Side-chain swaps in a minibinder against PCu(A)C

The target is the copper chaperone PCu(A)C from Sphingomonas.

Target sequence: MRAATAATLAGLLMGCQPPQREIGDVWVRLPAVPGRPAAAYFHATGGVQDVAITGITSPRAGRAEMHESMAAGMRPIATVALDAGQDVRFSPAGRHVMLYDVDPRVKPGTTMPLRFAFSDGIQVTLDAKVVAAADPAPF

Starting minibinder sequence: NFDLKEILEKLSKMNPKEQAELMKKKLEEAYKKVTFKGLKKEIKKLIKSIEKVQKEGIKADEVKQLIDRFTFLGKEIEDELKQ

Here is the predicted structure of the unmutated complex.
Amino acid sequence: MRAATAATLAGLLMGCQPPQREIGDVWVRLPAVPGRPAAAYFHATGGVQDVAITGITSPRAGRAEMHESMAAGMRPIATVALDAGQDVRFSPAGRHVMLYDVDPRVKPGTTMPLRFAFSDGIQVTLDAKVVAAADPAPF
Amino acid sequence: NFDLKEILEKLSKMNPKEQAELMKKKLEEAYKKVTFKGLKKEIKKLIKSIEKVQKEGIKADEVKQLIDRFTFLGKEIEDELKQ
Repeated sequence: MRAATAATLAGLLMGCQPPQREIGDVWVRLPAVPGRPAAAYFHATGGVQDVAITGITSPRAGRAEMHESMAAGMRPIATVALDAGQDVRFSPAGRHVMLYDVDPRVKPGTTMPLRFAFSDGIQVTLDAKVVAAADPAPF
Repeated sequence: NFDLKEILEKLSKMNPKEQAELMKKKLEEAYKKVTFKGLKKEIKKLIKSIEKVQKEGIKADEVKQLIDRFTFLGKEIEDELKQ
């Protein structure tokens, strides 16, 4: 008698991965006029938990605020839901991160760290690609 | 006068070819009025990007990306010209 079933079970388990919370495509558009706000954008994918993005910061900016573009103008938003499996995209026509008092050493073609805080207490830091005011989006 | 909200509302009712033409027209008008050199430089850069899309064939996705860049730069133009 020969046992031949163990390899099949291991192969199935190794092929399944749960969805993971992810932040990517992080970039910053610098103002053309020094001293004006920059804008940051990103793509986020929810993992297995329902969470929210509760804040965004950078050591290279004095302050940051999440904003939403609406037909009636722009308004600040305090949190952004990132539910399980949800895609969230910040883009110029929609939601963006206003960055105030950006360090003047941040130049187009360099990177800038952004820290994302979540409602479960986790924080992640990613390097954002930096572009000039009229440059194409890098992503 | 540069009124970004009014311009964006007009763009929303246009096809991609008309959108590129209006953005270019408004940027050319703004270029003559703004004084800050850095803003003039970025306005000229965006005009050239629009001209490239017009020359190479209008694609809706490319014009949508131009509108995003126009929207960002347009706020700076509006702020300078409103005094």

All structures and binding effects described here come from computation, not from measurement.

1. Problem: The parent, meaning the best design so far, is initially the starting minibinder. How does E78D, in its helix 4, compare? Solution: The mutant ranks far worse. Binder E78 makes no consistent contact with the target, yet shortening it by one carbon leaves the model without a reliable binding position. The contacts do not explain this, and the parent keeps E78.

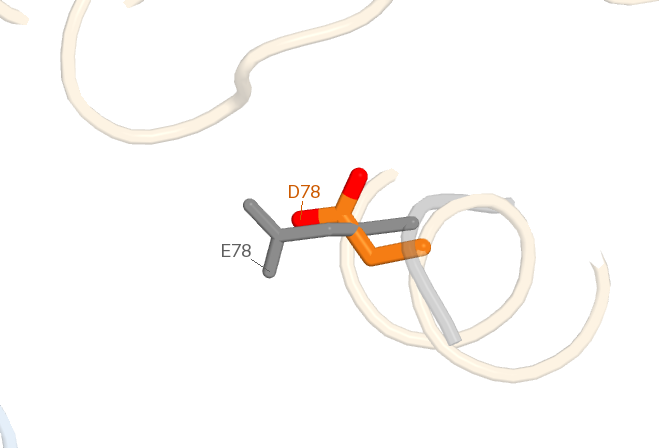
Close-up of E78D, with the old side chain gray and the new one orange; target residues, blue in these close-ups, are too distant to appear here. These views use one predicted model apiece and draw its polar contacts as dashes; only those that persist from model to model count as bonds in the text.

2. Problem: What does the reverse swap do next door, as D79E in helix 4? Solution: Predicted binding is greatly reduced. Binder D79 only grazes target R36, and the glutamate mutant cannot be placed with confidence. Keeping the negative charge is evidently not enough, though so faint a contact does not reveal why.

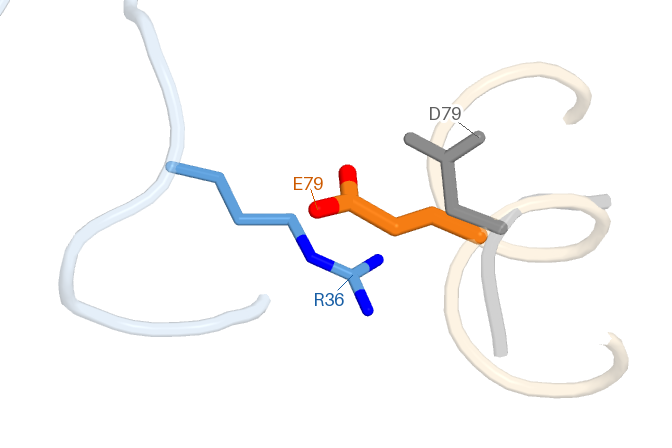
The D79E swap, shown with target R36.

3. Problem: How does L73Y, also in helix 4, fare? Solution: It underperforms badly in silico. Binder L73 lies at the edge of contact with target A32, A133 and A134, whereas the mutant has no dependable pose. A larger ring with a polar hydroxyl may fit poorly beside these alanines or within the binder itself.

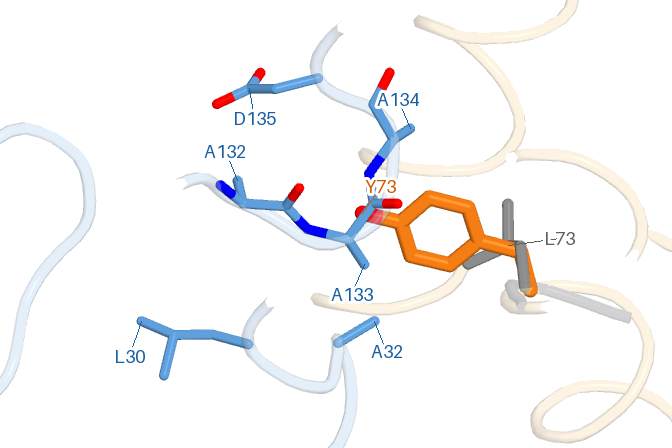
The L73Y swap, shown with target L30, A32 and A132 through D135.

4. Problem: What follows when L46G removes a side chain from helix 3? Solution: The mutant is predicted to bind much more weakly. Binder L46 just brushes target A134, and with glycine the arrangement of the complex becomes uncertain. Since little direct contact is at stake, a plausible cause is that flexible glycine weakens the helix and its packing.

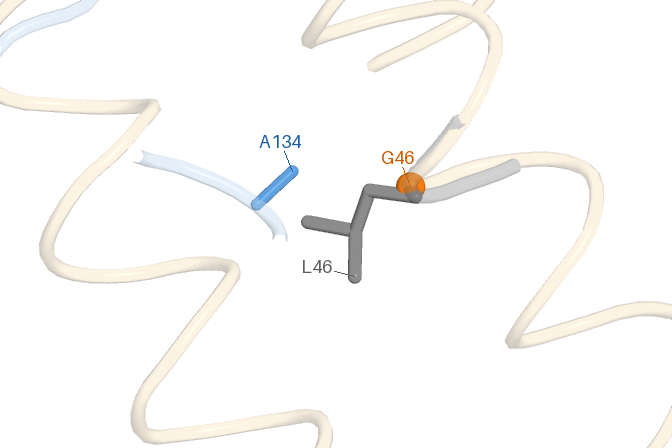
The L46G swap, shown with target A134.

5. Problem: How does K45M, in helix 3, affect predicted binding? Solution: Predicted binding is reduced. Binder K45 rests against target A134 and forms a salt bridge with target D135. The mutant sits differently, with M45 merely skimming target R115. Methionine offers a long nonpolar chain but no charge, which suggests that the salt bridge helps set the binder's position.

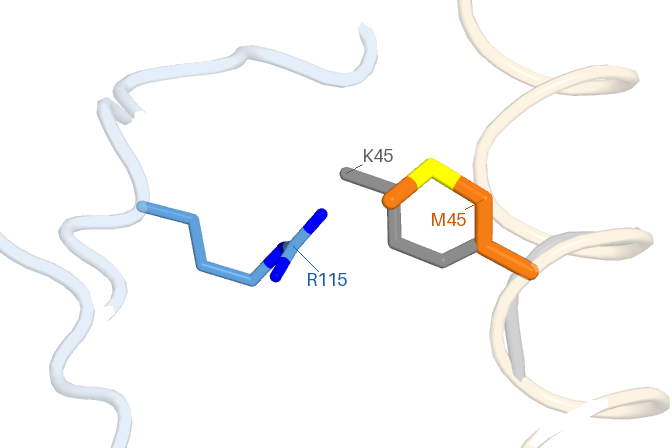
The K45M swap, shown with target R115.

6. Problem: What happens when L73E adds an acid to helix 4? Solution: This mutant ranks far below the parent. The light contacts of binder L73 with target A32, A133 and A134 give way to an unreliable placement. Alanine side chains cannot compensate a charge, and together with L73Y the result suggests that this site prefers a nonpolar residue of moderate size.

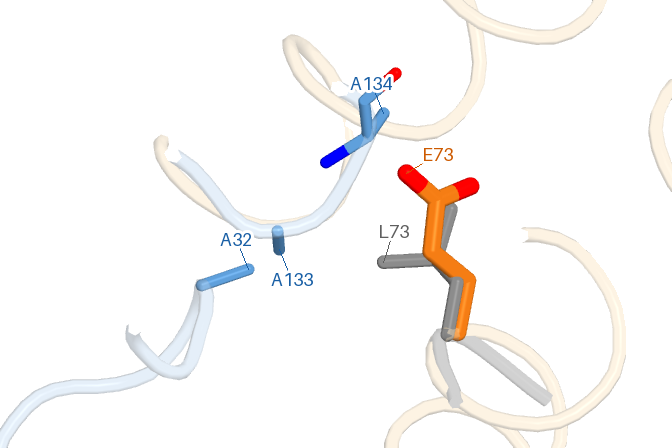
The L73E swap, shown with target A32, A133 and A134.

7. Problem: How does the helix 4 swap R69F compare with the parent? Solution: It is predicted to diminish binding sharply. Binder R69 lies near the like charge of target R29, but it also hydrogen-bonds to the backbone of target A134 and D135 and leans on D135 and P136. The mutant adopts another pose, with F69 against target R115. Phenylalanine's side chain cannot donate those hydrogen bonds, a loss that probably outweighs any relief from repulsion.

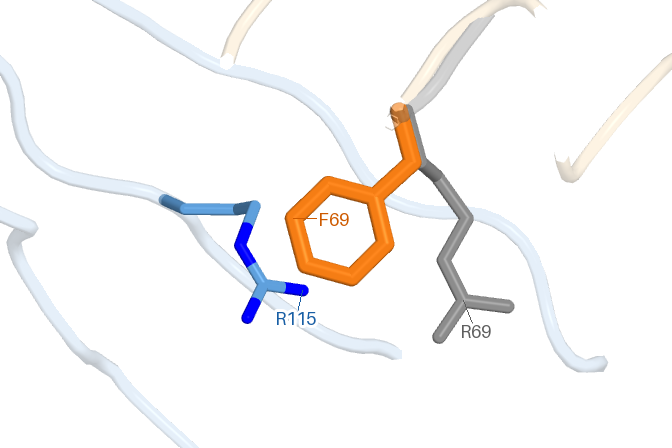
The R69F swap, shown with target R115.

8. Problem: What is the effect of L46F in helix 3? Solution: The mutant ranks worse. Binder F46 only grazes target A134, just as leucine does. The ring adds bulk without adding useful contact, and may be harder to accommodate among the binder's helices.

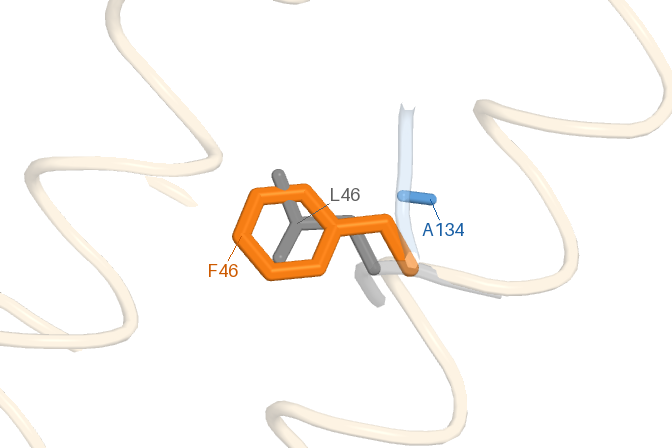
The L46F swap, shown with target A134.

9. Problem: How does the binder respond to K45N in helix 3? Solution: Predicted binding falls steeply. Binder K45 reaches target A134 and D135, while the asparagine mutant has no trustworthy pose. Asparagine is polar but short and neutral, so, as with methionine, the missing salt bridge is a likely cause.

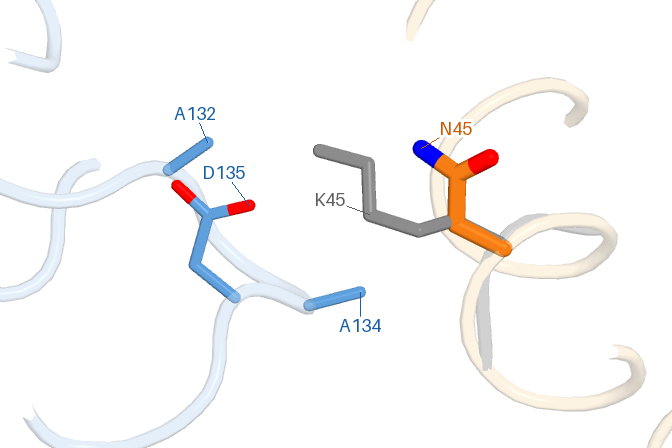
The K45N swap, shown with target A132, A134 and D135.

10. Problem: What does K5M do in helix 1? Solution: In silico, it underperforms by a wide margin. Binder K5 has only a glancing contact with target A71, and the mutant's position on the target is uncertain. That contact is too slight to account for so large an effect.

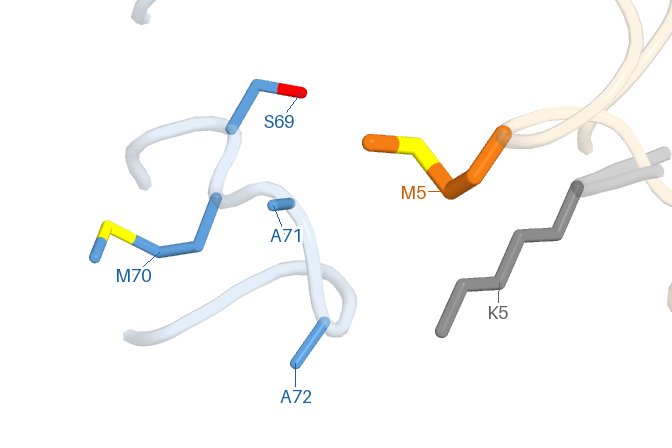
The K5M swap, shown with target S69, M70, A71 and A72.

11. Problem: Where does F72M, in helix 4, rank? Solution: It ranks far worse than the parent. Binder F72 nestles against target R29, L30, P31, A39 and A133, but no convincing complex emerges with methionine. Both side chains are hydrophobic, so the broad, rigid shape of the ring seems to matter in this largely nonpolar patch.

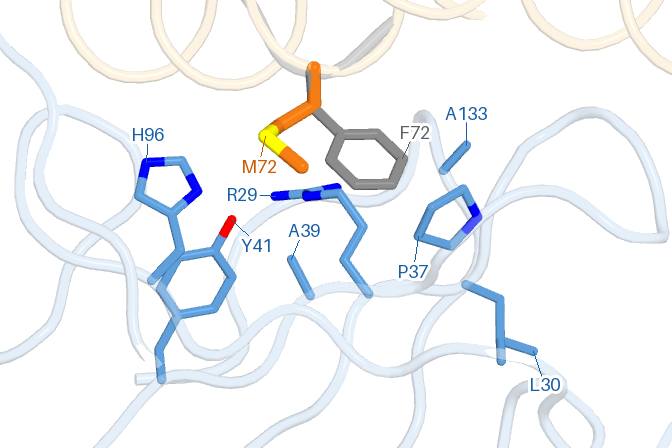
The F72M swap, shown with target residues including R29, L30, A39 and A133.

12. Problem: What happens when D68Y puts an aromatic ring on helix 4? Solution: The mutant is predicted to bind much more tightly and becomes the parent. Binder D68 touches target P92, while Y68 covers both P92 and A93. Elsewhere, binder D79 gains a salt bridge with target R36, and binder F72 loses its contact with target A39. Aromatic rings pack well against proline, so tyrosine probably suits this nonpolar loop better than a carboxylate does, and the new salt bridge may also contribute.

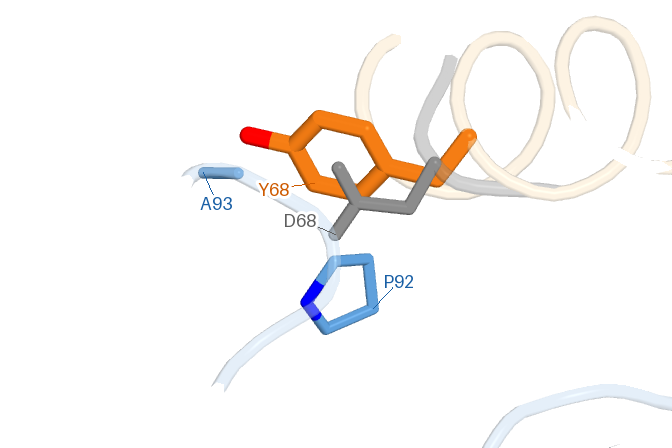
The D68Y swap, shown with target P92 and A93.

13. Problem: With D68Y carried forward, how does the neighboring swap R69Y fare? Solution: Predicted binding is greatly reduced. Binder R69 still hydrogen-bonds to the backbone of target A134 and D135 and lies against D135 and P136, whereas the mutant cannot be reliably positioned. Taken with R69F, this suggests that an aromatic ring, even one bearing a hydroxyl, cannot replace arginine's flexible reach and hydrogen-bond donors.

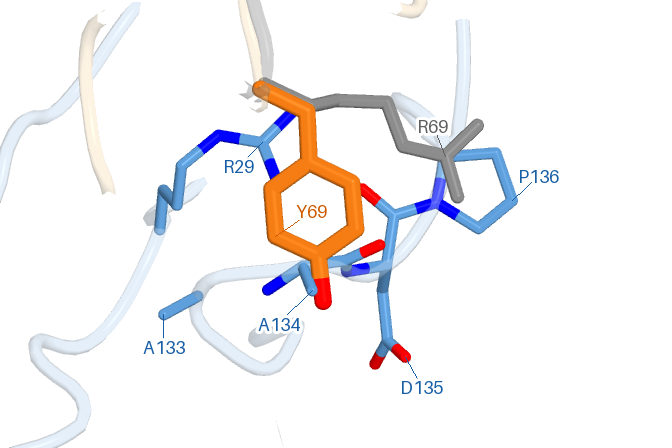
The R69Y swap, shown with target R29 and A133 through P136.

14. Problem: What does F72L, in helix 4, do to predicted binding? Solution: The swap is predicted to diminish it severely. In the parent, binder F72 spans target R29, L30, P31 and A133; with leucine, the model gives no dependable placement. Like methionine, leucine probably lacks the flat surface needed to meet both stretches of the target at once.

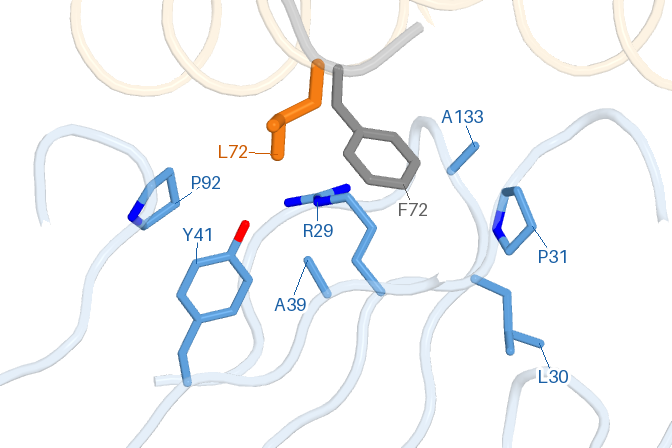
The F72L swap, shown with target residues including R29, L30, P31 and A133.

15. Problem: How does K45G, in helix 3, compare with the parent? Solution: It underperforms heavily in silico. The contact of binder K45 with target A134 and its salt bridge to target D135 both vanish, and the binder shifts to a pose where G45 has no lasting partner. Methionine, asparagine and glycine all remove the positive charge, supporting the inference that it matters here. Glycine may also loosen the helix.

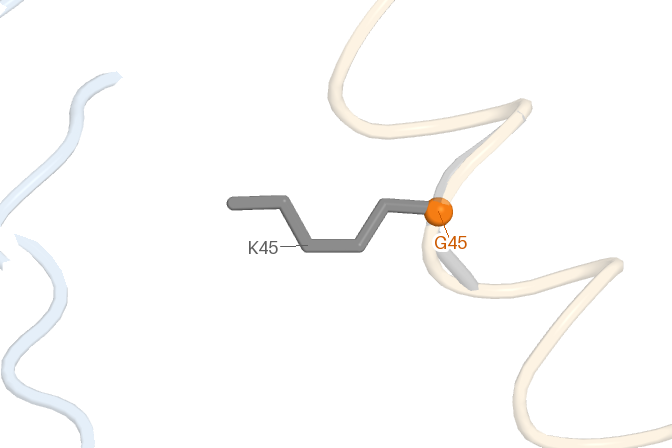
The K45G swap, with no target residue near enough to be drawn.

16. Problem: What is the effect of F36I, in the loop before helix 3? Solution: The mutant outperforms the parent in silico and takes its place. Binder F36 contacts target V33 and P34, while I36 keeps only V33. Binder E76 also gains packing against target V33. The smaller, branched side chain may let the binder settle more snugly around that valine, making up for the lost proline contact.

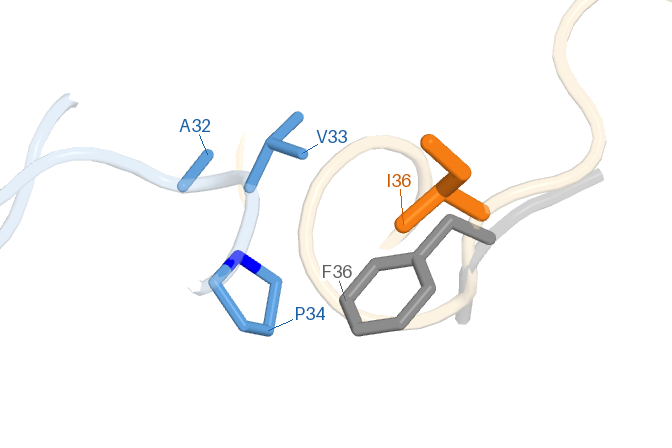
The F36I swap, shown with target A32, V33 and P34.

17. Problem: How does L46F in helix 3 fare now that the parent carries F36I/D68Y? Solution: It again ranks worse. This time binder F46 packs against target A134, which leucine hardly reaches, but binder R69 also comes close to the like charge of target R29. That repulsion could contribute, although poor accommodation of the ring would explain the result in both parents. With L46G, it suggests that leucine is about the size this site favors.

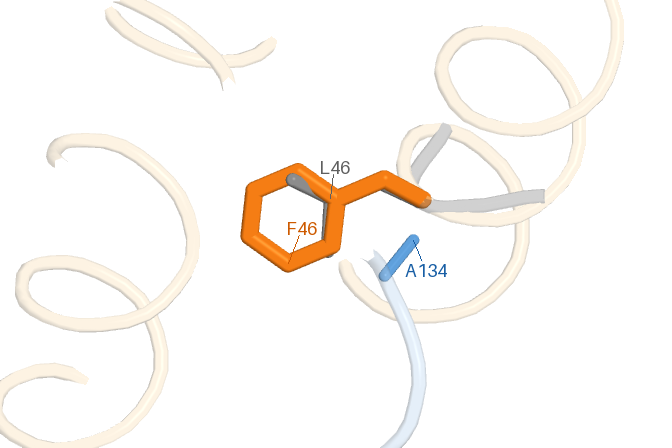
The L46F swap, shown with target A134.

18. Problem: What follows from G38W in helix 3? Solution: Much weaker binding is predicted. Binder G38 makes only marginal contact with target A32, and the tryptophan mutant yields no credible pose. There may be too little room for a large ring beside this target loop, or the binder's backbone may need glycine's flexibility.

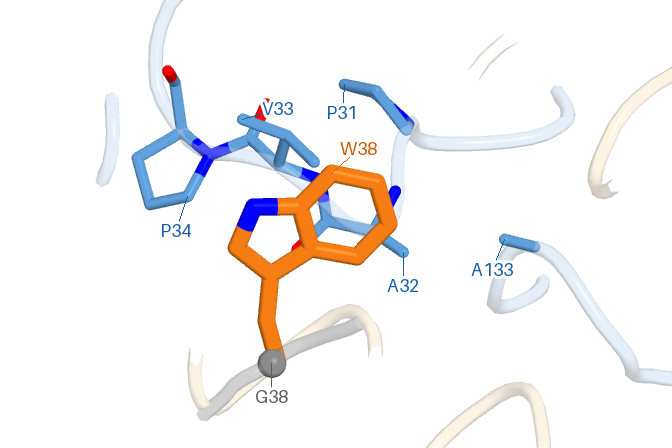
The G38W swap, shown with target P31 through P34 and A133.

19. Problem: What happens when E76Q removes a charge from helix 4? Solution: Predicted binding is essentially unchanged, and the parent is retained. Binder E76 lies against target P31, A32, V33 and R36 and hydrogen-bonds to the backbone of A32 and V33. Q76 preserves all of this except the contact with R36. Length and hydrogen bonding therefore appear to matter more here than charge.

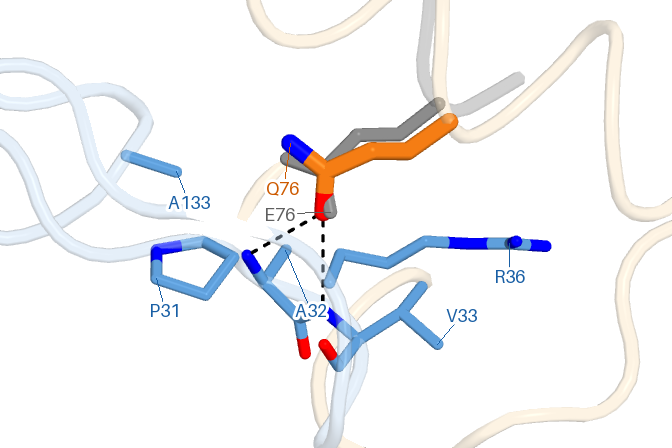
The E76Q swap, shown with target P31, A32, V33, R36 and A133.

The best design overall carries F36I/D68Y. It ranks far better than the starting minibinder, and its interface is predicted with confidence.

Final sequence: NFDLKEILEKLSKMNPKEQAELMKKKLEEAYKKVTIKGLKKEIKKLIKSIEKVQKEGIKADEVKQLIYRFTFLGKEIEDELKQ

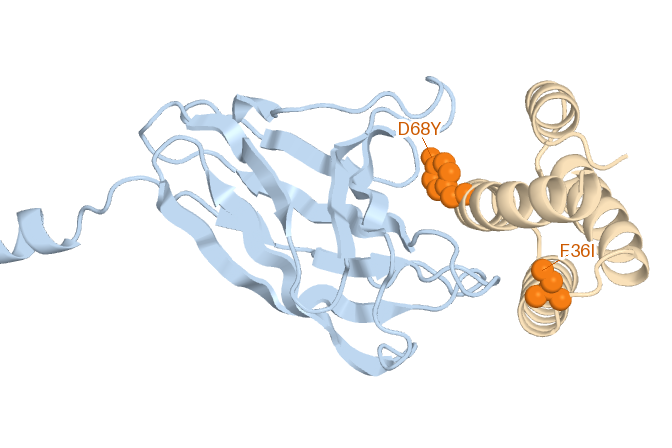
The whole final complex, with the target pale blue, the binder pale orange and the side chains changed by F36I/D68Y as orange spheres.

The predictions favor a binder that covers this target's alanine- and proline-rich loops with well-fitted, largely nonpolar side chains. That means phenylalanine at binder position 72 against target R29, L30, P31 and A133, and tyrosine rather than aspartate at 68 against target P92 and A93. Isoleucine is preferred to phenylalanine at 36, where it joins binder L39 on target V33.

The favored polar contacts use the target's exposed backbone as well as its charges. Binder R69 hydrogen-bonds to the backbone of target A134 and D135, and either glutamate or glutamine at 76 does so with target A32 and V33. Binder E42, which no swap tests, bonds to the backbone of target A133 and A134. Lysine at binder position 45 and aspartate at 79 supply salt bridges to target D135 and R36, respectively.

The predictions argue against removing the charge of binder K45, putting an aromatic ring at 69, giving up the ring at 72 or adding tryptophan's bulk at 38. They also favor keeping leucine at 46 and 73. Finally, binder K5 and E78 show that a position with little or no target contact cannot be assumed free to change.